User: The target is a DUF1858 domain-containing protein from Lactobacillales.

Target sequence: MNNTIDLSQPVANLLDKNPELLELLVELGFAPLANPQMRETVGRQVSLIQGAAMHGLPIEKIRDILVANGYEVTGLGE

Starting antibody Fv, numbered sequentially along each chain: VH: QVQLVQSGAEVKKPGASVKVSCKASGYTSTYAVTHWVRQAPGQGLEYMGWIILDNGLTNYAQKFQGRVTMTRDTSISTVYMEVRRLRSDDTAVYYCATYTYNYRVWGQGTLVTVSS VL: DIVMTQSPSSLSASVGDRVTITCRASQNINKFLHWYQHEPGKAPKLLIYAADNLEGGVTSRFSGSGSGTDFTLTISTLQPEDFATYYCLQSGPLILTFGGGTKVDIK

This is the structural model for those sequences.
């Protein structure tokens, strides 16, 4: 039930609720998240959607990977 | 089908500043991130930095720190990129590229010529 | 900023040739490496994103591979429209960096 990921929330807030995602997101290429200071600064201002845009990655790929890992995904295009 | 329309070509003297606009038409996402890239004649592509339309957060490549400023006006879906203290080697075509929901869109390019 | 070393800087090839272009990153960027085709006077065109994903509408003659620091773009059978300059672009950290480019000329 706590497996819902809102792509529109700041990524650090997402990681507060789902700390297990950190390794996955870094492996997907969100390298700045490996730095705790970057999580607490930029990560409080930037959603996963915005992060994907910064890294040139289609957000649908991120959604599909999260779904494949057992998460429900919201916040993308309503 | 977002289109990015950039401001027209500019001719400047060394030491001046140039401000290029990049306006999104059609559809715009609040999560849009706009990247700026340039290409000098006979040279490769050079990344300059990005700005987030929604909150104005910016980050600039080290080469441009202190000389480049990116701003936005969300009411007209427009991003601005300014280069100060122009040098002849700033002559280039400047491109904006905006990631929005589900796609990447590029502007048509703006030629900036810096000459004495 | 991350340095991207792209090679070769130029090559000559004939229609039908297999072409291989490489990029090496100065540090681990996982799979956040993208390949662009560029003709002067036009906007760059994305071919491959995240190392090995073909962009929609791009011919399957293009493919990408690699992770970490070493990446390859392959054109399986070169066509007349493929004579252009190719760039890698890394997006691992907050600031992106282009490789130096590879100009592909007709032999």
């Amino acid at each position: 039930m706590n497996n819902t990921i809102d792509l529109s929330q700041p990524v650090a807030n997402l990681l507060d609720k789902n700390p297990e995602l950190l390794e996955l997101l870094v492996e997907l290429g969100f390298a700045p998240l490996a730095n705790p200071q970057m999580r607490e600064t930029v990560g409080r201002q930037v959603s996963l959607i915005q992060g994907a845009a910064m890294h040139g990655l289609p957000i649908e790929k991120i959604r599909d990977i999260l779904v494949a890992n057992g998460y429900e995904v919201t916040g993308l295009g309503e | 089908q977002v289109q990015l329309v950039q401001s027209g070509a500019e001719v400047k003297k060394p030491g001046a500043s140039v401000k290029v606009s990049c306006k999104a038409s059609g559809y715009t996402s609040t999560y849009a991130v706009t990247h700026w890239v340039r290409q000098a004649p006979g040279q490769g592509l050079e990344y300059m930095g990005w700005i987030i339309l929604d909150n104005g957060l910016t980050n600039y490549a080290q080469k441009f720190q202190g000389r480049v400023t990116m701003t936005r006006d969300t009411s007209i879906s427009t991003v601005y990129m300014e280069v100060r203290r122009l040098r002849s080697d700033d002559t280039a075509v400047y491109y904006c590229a905006t990631y929005t929901y589900n796609y990447r869109v590029w502007g048509q390019g703006t030629l900036v010529t810096v000459s004495s | 900023d991350i340095v991207m070393t792209q090679s070769p800087s130029s090559l000559s090839a004939s229609v039908g040739d297999r072409v291989t272009i490489t990029c090496r990153a100065s540090q681990n960027i996982n799979k956040f490496l993208h390949w662009y085709q560029h003709e002067p006077g036009k906007a760059p065109k994305l071919l491959i994103y995240a190392a090995d994903n073909l962009e929609g509408g791009v011919t399957s003659r293009f493919s990408g591979s690699g992770s970490g620091t070493d990446f390859t773009l392959t054109i399986s059978t070169l066509q007349p429209e493929d004579f252009a300059t190719y760039y890698c672009l890394q997006s691992g950290p907050l600031i992106l960096t282009f490789g130096g480019g590879t100009k592909v000329d007709i032999k």

Advisor: All structures and binding outcomes here are computed predictions, and none comes from an assay.

User: What does VL Y49R do in the first round?

Advisor: Predicted binding is reduced. Tyr49, in the VL framework, rests against target Pro58. With arginine there, the complex cannot be modelled reliably, so the new contacts are unknown.

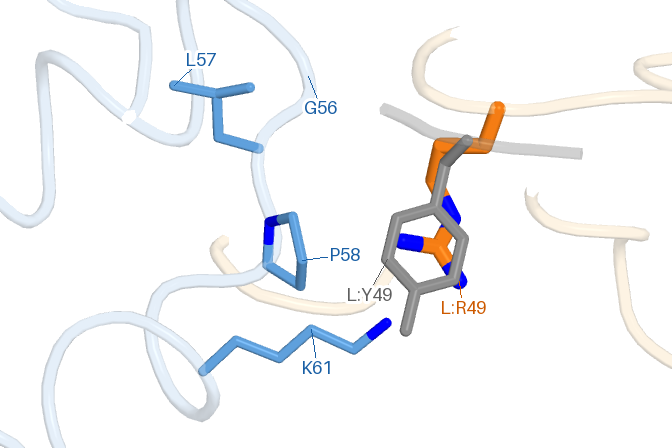
VL Y49R near target Gly56, Leu57, Pro58 and Lys61, with the old side chain gray, the new one orange and target residues blue. Each close-up shows one of several predicted models, with close polar atoms joined by dashes; some don't hold up in repeat predictions, and the text doesn't count them.

User: What about the opposite charge, VL Y49E?

Advisor: This is also a predicted loss, with no dependable binding geometry. Since both charges fare poorly, the starting design may rely on the aromatic ring lying against target Pro58.

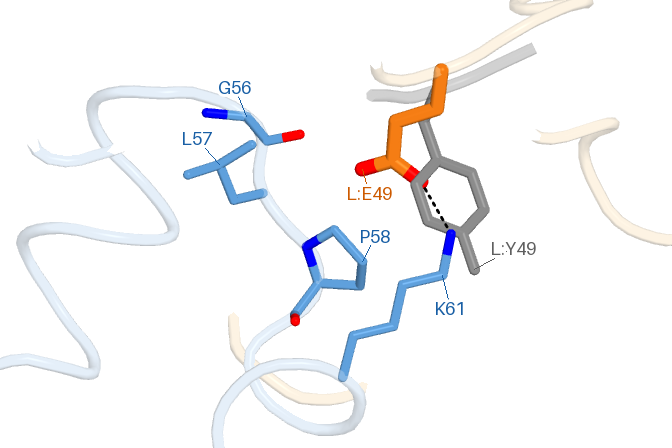
VL Y49E beside target Gly56, Leu57, Pro58 and Lys61.

User: How does VL G92S fare?

Advisor: It is predicted to destabilize the complex. Gly92 in CDR-L3 grazes target Gly29, Ala31, Pro32 and His55. Serine might crowd that spot or restrict the loop's backbone, but the variant's placement is too uncertain to tell.

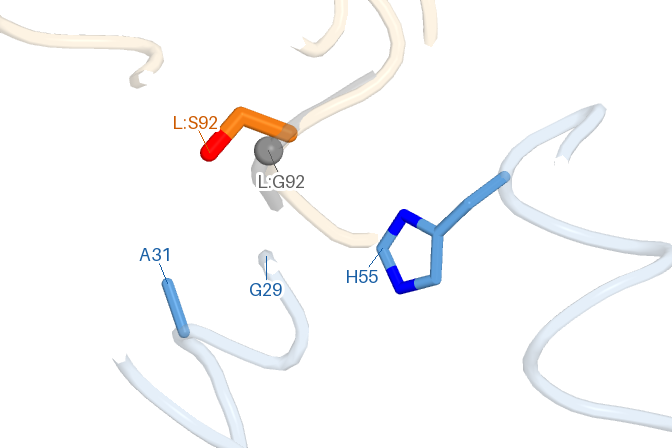
VL G92S with target Gly29, Ala31 and His55.

User: And VH T34S + VL G92F?

Advisor: The pair gives a predicted loss. VH Thr34 in CDR-H1 has no consistent target contact, while phenylalanine adds a large ring where VL Gly92 skims the surface. No trustworthy arrangement emerges, and neither substitution can be blamed alone.

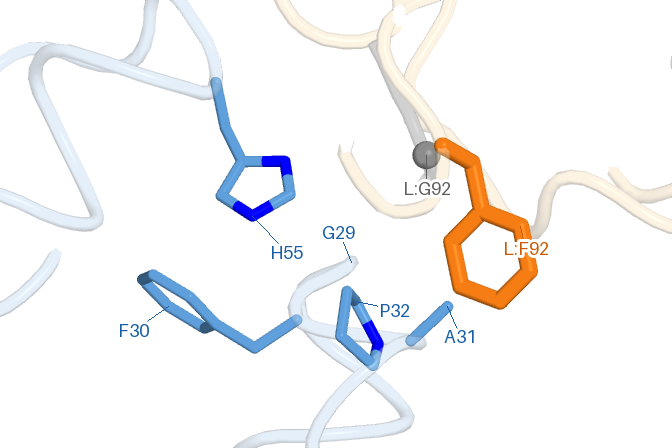
VL G92F, overlaid on the earlier design's pose, near target Gly29, Ala31, Pro32 and His55.

User: What happens with VH Y31D + VL Y49R?

Advisor: Predicted binding is reduced, so the starting design remains the current lead. The pair removes two aromatic rings: VH Tyr31 in CDR-H1 lies against target Ser8, Ile49 and Gln50, and VL Tyr49 against target Pro58. Where their charged replacements would sit is unresolved.

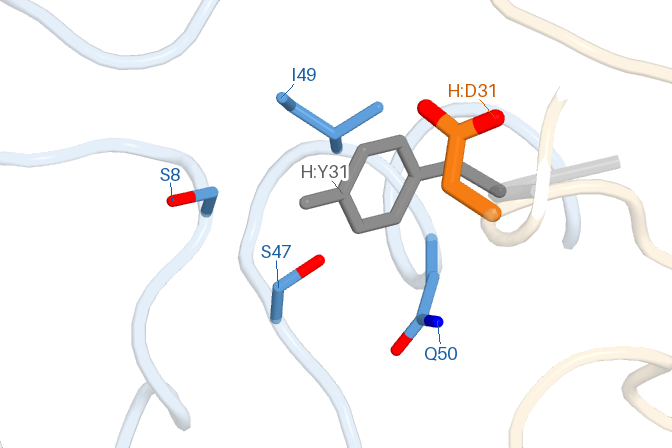
VH Y31D near target Ser8, Ser47, Ile49 and Gln50.

User: What does VL F32N do?

Advisor: It brings a predicted gain and becomes the current lead. Phe32 in CDR-L1 touches target Leu28, Gly29, His55 and Leu57. Asparagine keeps only the Gly29 contact but adds a hydrogen bond to that residue's backbone. Glycine leaves its backbone accessible, so a small amide plausibly suits this target loop better than a bulky ring.

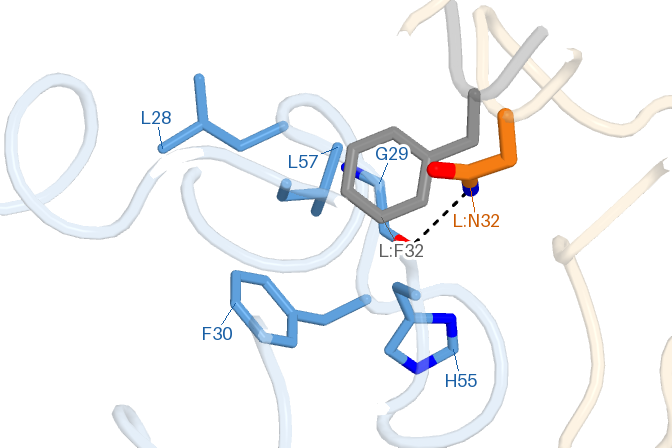
VL F32N among target Leu28, Gly29, His55 and Leu57.

User: With Asn32 in place, what about VL L96M?

Advisor: Predicted binding is improved, and the substitution is carried forward. Leu96 in CDR-L3 only brushes target Met54, whereas methionine settles against target His55, perhaps because its flexible, unbranched chain reaches farther. The gain comes despite VH Tyr101 losing a contact with target Ile59.

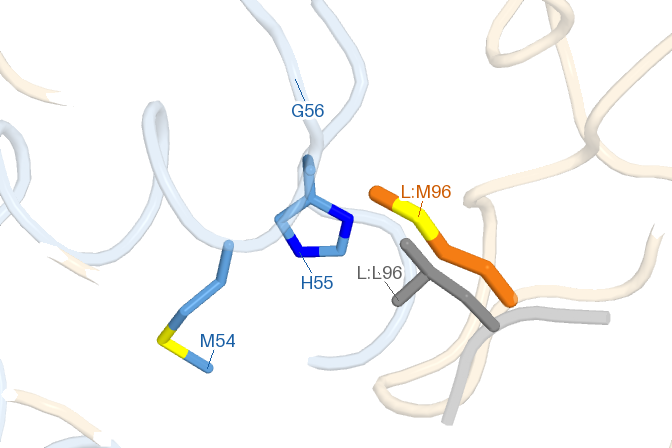
VL L96M beside target Met54, His55 and Gly56.

User: How does VL S91T compare with that lead?

Advisor: The result is a predicted loss. Ser91 in CDR-L3 sits against target His55 and hydrogen-bonds with it, using the backbone of each residue. Threonine adds a methyl group and keeps all these interactions, so the contacts do not explain the loss.

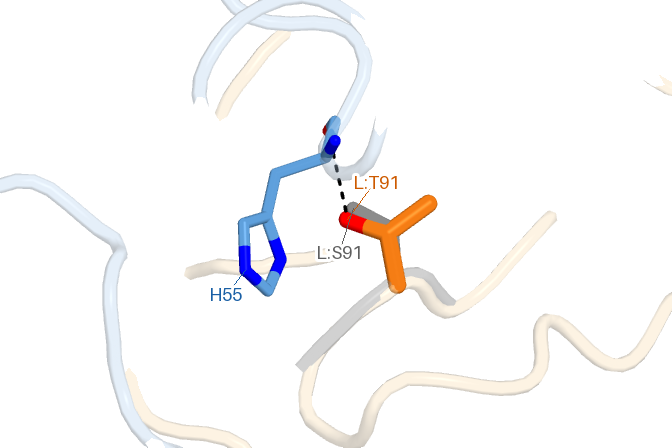
VL S91T next to target His55.

User: And VH Y101I?

Advisor: Predicted binding is essentially unchanged, and the current lead keeps tyrosine. Tyr101 in CDR-H3 leans on target Leu76, while isoleucine makes only glancing contact with target Ile49, Ile59, Glu60 and Gly77. The ring's contact therefore seems dispensable.

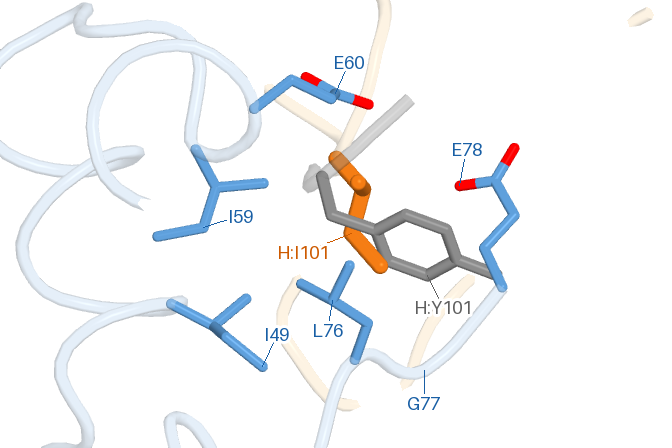
VH Y101I amid target Ile49, Ile59, Glu60, Leu76 and Gly77.

User: What comes of VH D54T?

Advisor: It is predicted to destabilize the complex. At this CDR-H2 position, aspartate and threonine both sit at the edge of contact with target Gln50. Losing the charge or adding a branch might affect the loop, but the contacts offer no explanation.

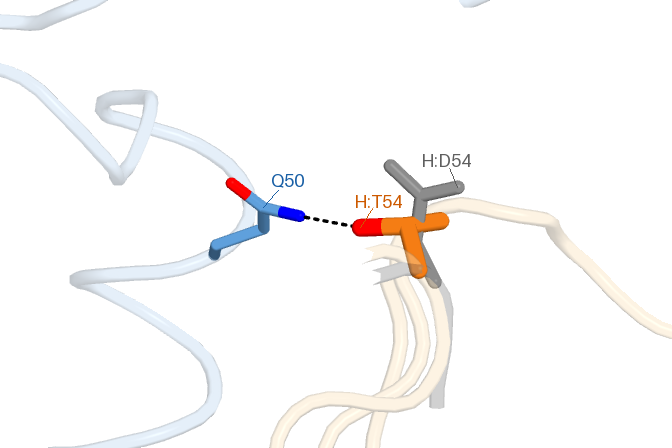
VH D54T near target Gln50.

User: What does a round with VL G92Y show?

Advisor: Predicted binding is reduced. Tyrosine presses against target Ala31, where glycine lightly touches target Ala31, Pro32 and His55. The firmer contact apparently does not repay the cost of fitting a side chain here.

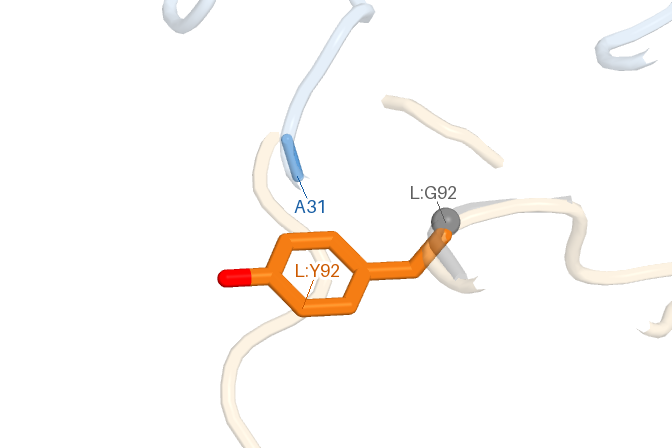
VL G92Y beside target Ala31.

User: How about VL L94F?

Advisor: It gives a predicted loss. Leu94 in CDR-L3 meets target Pro32 and Met38, and phenylalanine keeps both while reaching target Val42 and Met54. Broader hydrophobic contact would ordinarily look helpful, so the contacts leave this result unexplained.

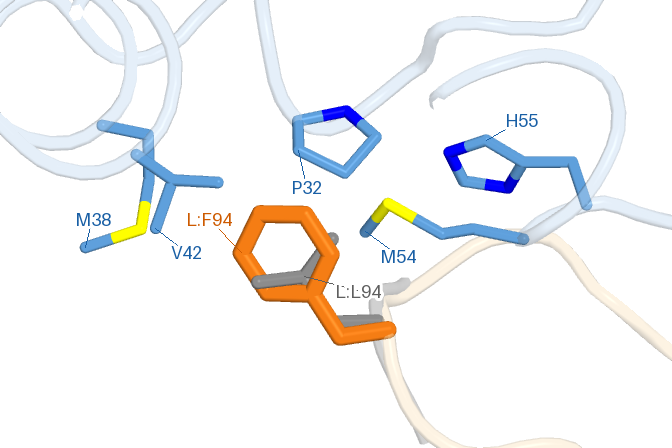
VL L94F among target Pro32, Met38, Val42 and Met54.

User: What is the effect of VL H34Y?

Advisor: The substitution is predicted to destabilize the complex. Like His34 in CDR-L1, tyrosine hydrogen-bonds to the backbone of target His55, and it also lies against that residue. Elsewhere, VH Tyr101 regains target Ile59, and VH Arg104 touches target Gly56 and bonds to its backbone. However, VH His35 loses its hydrogen bond to the target Ala53 backbone, and VL Asn32 loses its hold on target Gly29. The larger ring may shift the interface at the expense of more valuable interactions.

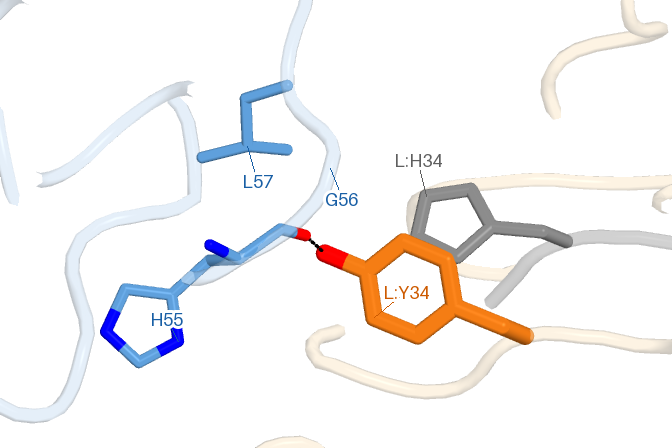
VL H34Y with target His55, Gly56 and Leu57.

User: And VH W50M + VH I52A?

Advisor: The predicted loss is large. In CDR-H2, Trp50 covers target Met54 and Ile52 touches target Val46. With both made smaller, no reliable model of the complex results. Lost hydrophobic packing is a likely cause, though the two effects cannot be separated.

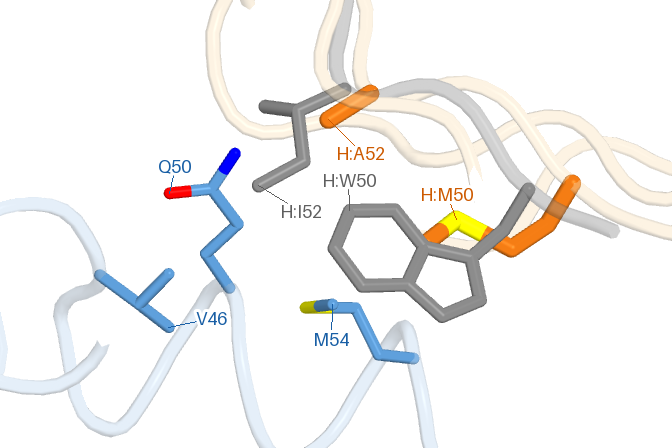
VH W50M + VH I52A near target Val46, Gln50 and Met54.

User: How does VH Y31L fare?

Advisor: Predicted binding stays about the same, so the current lead stands. Leucine retains tyrosine's contacts with target Ile49 and Gln50 but drops target Ser8, while VH Asp54 gains a hydrogen bond to target Gln50. An aromatic ring appears unnecessary here in this lead.

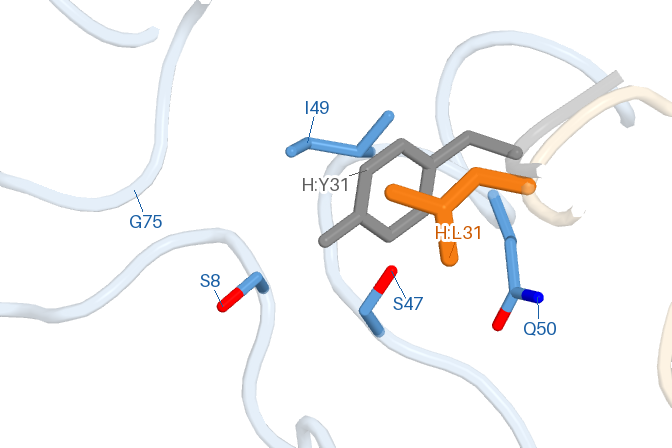
VH Y31L beside target Ser8, Ile49 and Gln50.

User: What about VL G92V?

Advisor: Predicted binding is greatly reduced. Of glycine's light contacts, valine keeps only target Ala31, and VL Asn32 loses its hydrogen bond to the target Gly29 backbone. Every variant replacing Gly92 fares worse, suggesting that the loop needs glycine's small size or backbone freedom. Valine, branched close to the backbone, may be especially awkward.

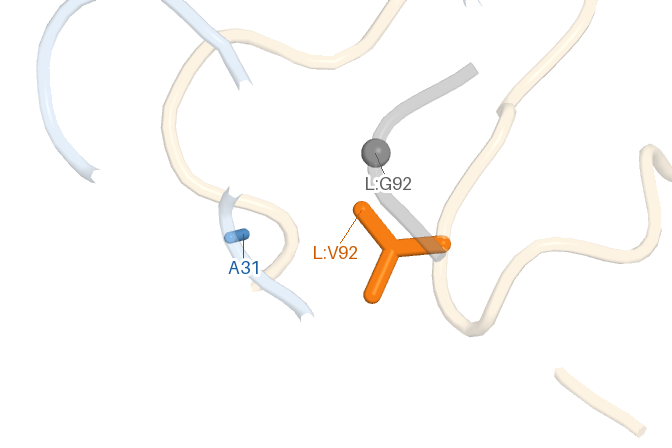
VL G92V next to target Ala31.

User: What does VH Y31D + VL Y49R do on the current lead?

Advisor: Here the pair is predicted to stabilize the complex, and both substitutions are kept. VL Arg49 preserves tyrosine's contact with target Pro58 and adds a hydrogen bond to the target Leu57 backbone, as suits a long side chain tipped with donors. VH Asp31 still touches target Ile49 and Gln50, but no longer Ser8. Elsewhere, VH Asp54 gains a hydrogen bond to target Gln50 and VL Ala50 meets target Pro58, while VH Tyr99 leaves target Gly56.

Neither substitution can take the credit alone. The same pair is a predicted loss on the starting design, so VL F32N and VL L96M may steady the interface enough for it to help.

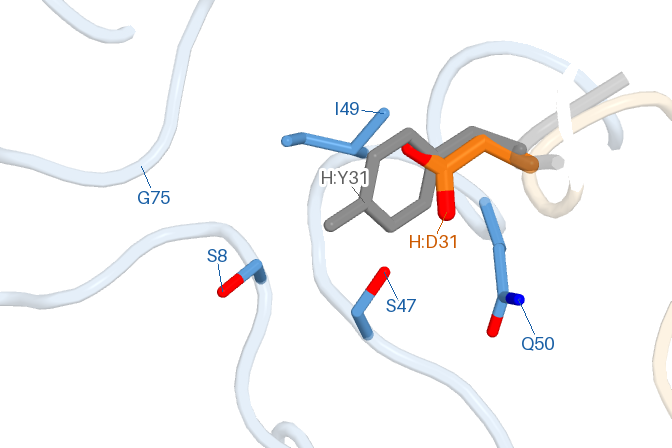
VH Y31D with target Ser8, Ser47, Ile49, Gln50 and Gly75.

User: Which design is best overall?

Advisor: The one carrying VH Y31D + VL F32N + VL Y49R + VL L96M. Its predicted binding is greatly improved over the start, and its interface is modelled with confidence.

Final sequence: VH: QVQLVQSGAEVKKPGASVKVSCKASGYTSTDAVTHWVRQAPGQGLEYMGWIILDNGLTNYAQKFQGRVTMTRDTSISTVYMEVRRLRSDDTAVYYCATYTYNYRVWGQGTLVTVSS VL: DIVMTQSPSSLSASVGDRVTITCRASQNINKNLHWYQHEPGKAPKLLIRAADNLEGGVTSRFSGSGSGTDFTLTISTLQPEDFATYYCLQSGPLIMTFGGGTKVDIK

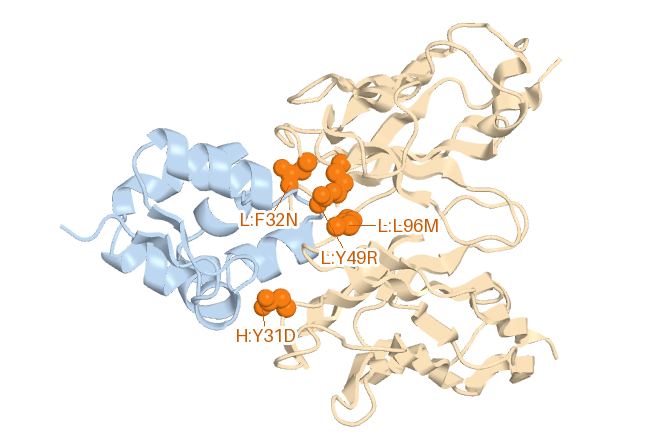
The whole final complex, with the target pale blue, the binder pale orange and the side chains that differ from the start as orange spheres.

User: What does this target want from a binder?

Advisor: The predictions favor polar side chains that reach the target's backbone: VL Asn32 to Gly29, VH His35 to Ala53, VL His34 and Ser91 to His55, and VL Arg49 to Leu57. Around these, they favor hydrophobic side chains of fitting size, with VL Met96 on target His55, VL Leu94 on target Pro32, and VH Trp50 and Ile52 on target Met54 and Val46. VH positions 31 and 101 are more tolerant, each accepting an aliphatic residue in place of tyrosine.

They argue against replacing VL Gly92, enlarging VL His34, Ser91 or Leu94, exchanging VH Asp54 for threonine, or shrinking VH Trp50 and Ile52 together. Extra contacts alone do not ensure a predicted gain, and context matters: the charged residues VH Asp31 and VL Arg49 are favored as a pair only in the design that already has VL Asn32 and Met96.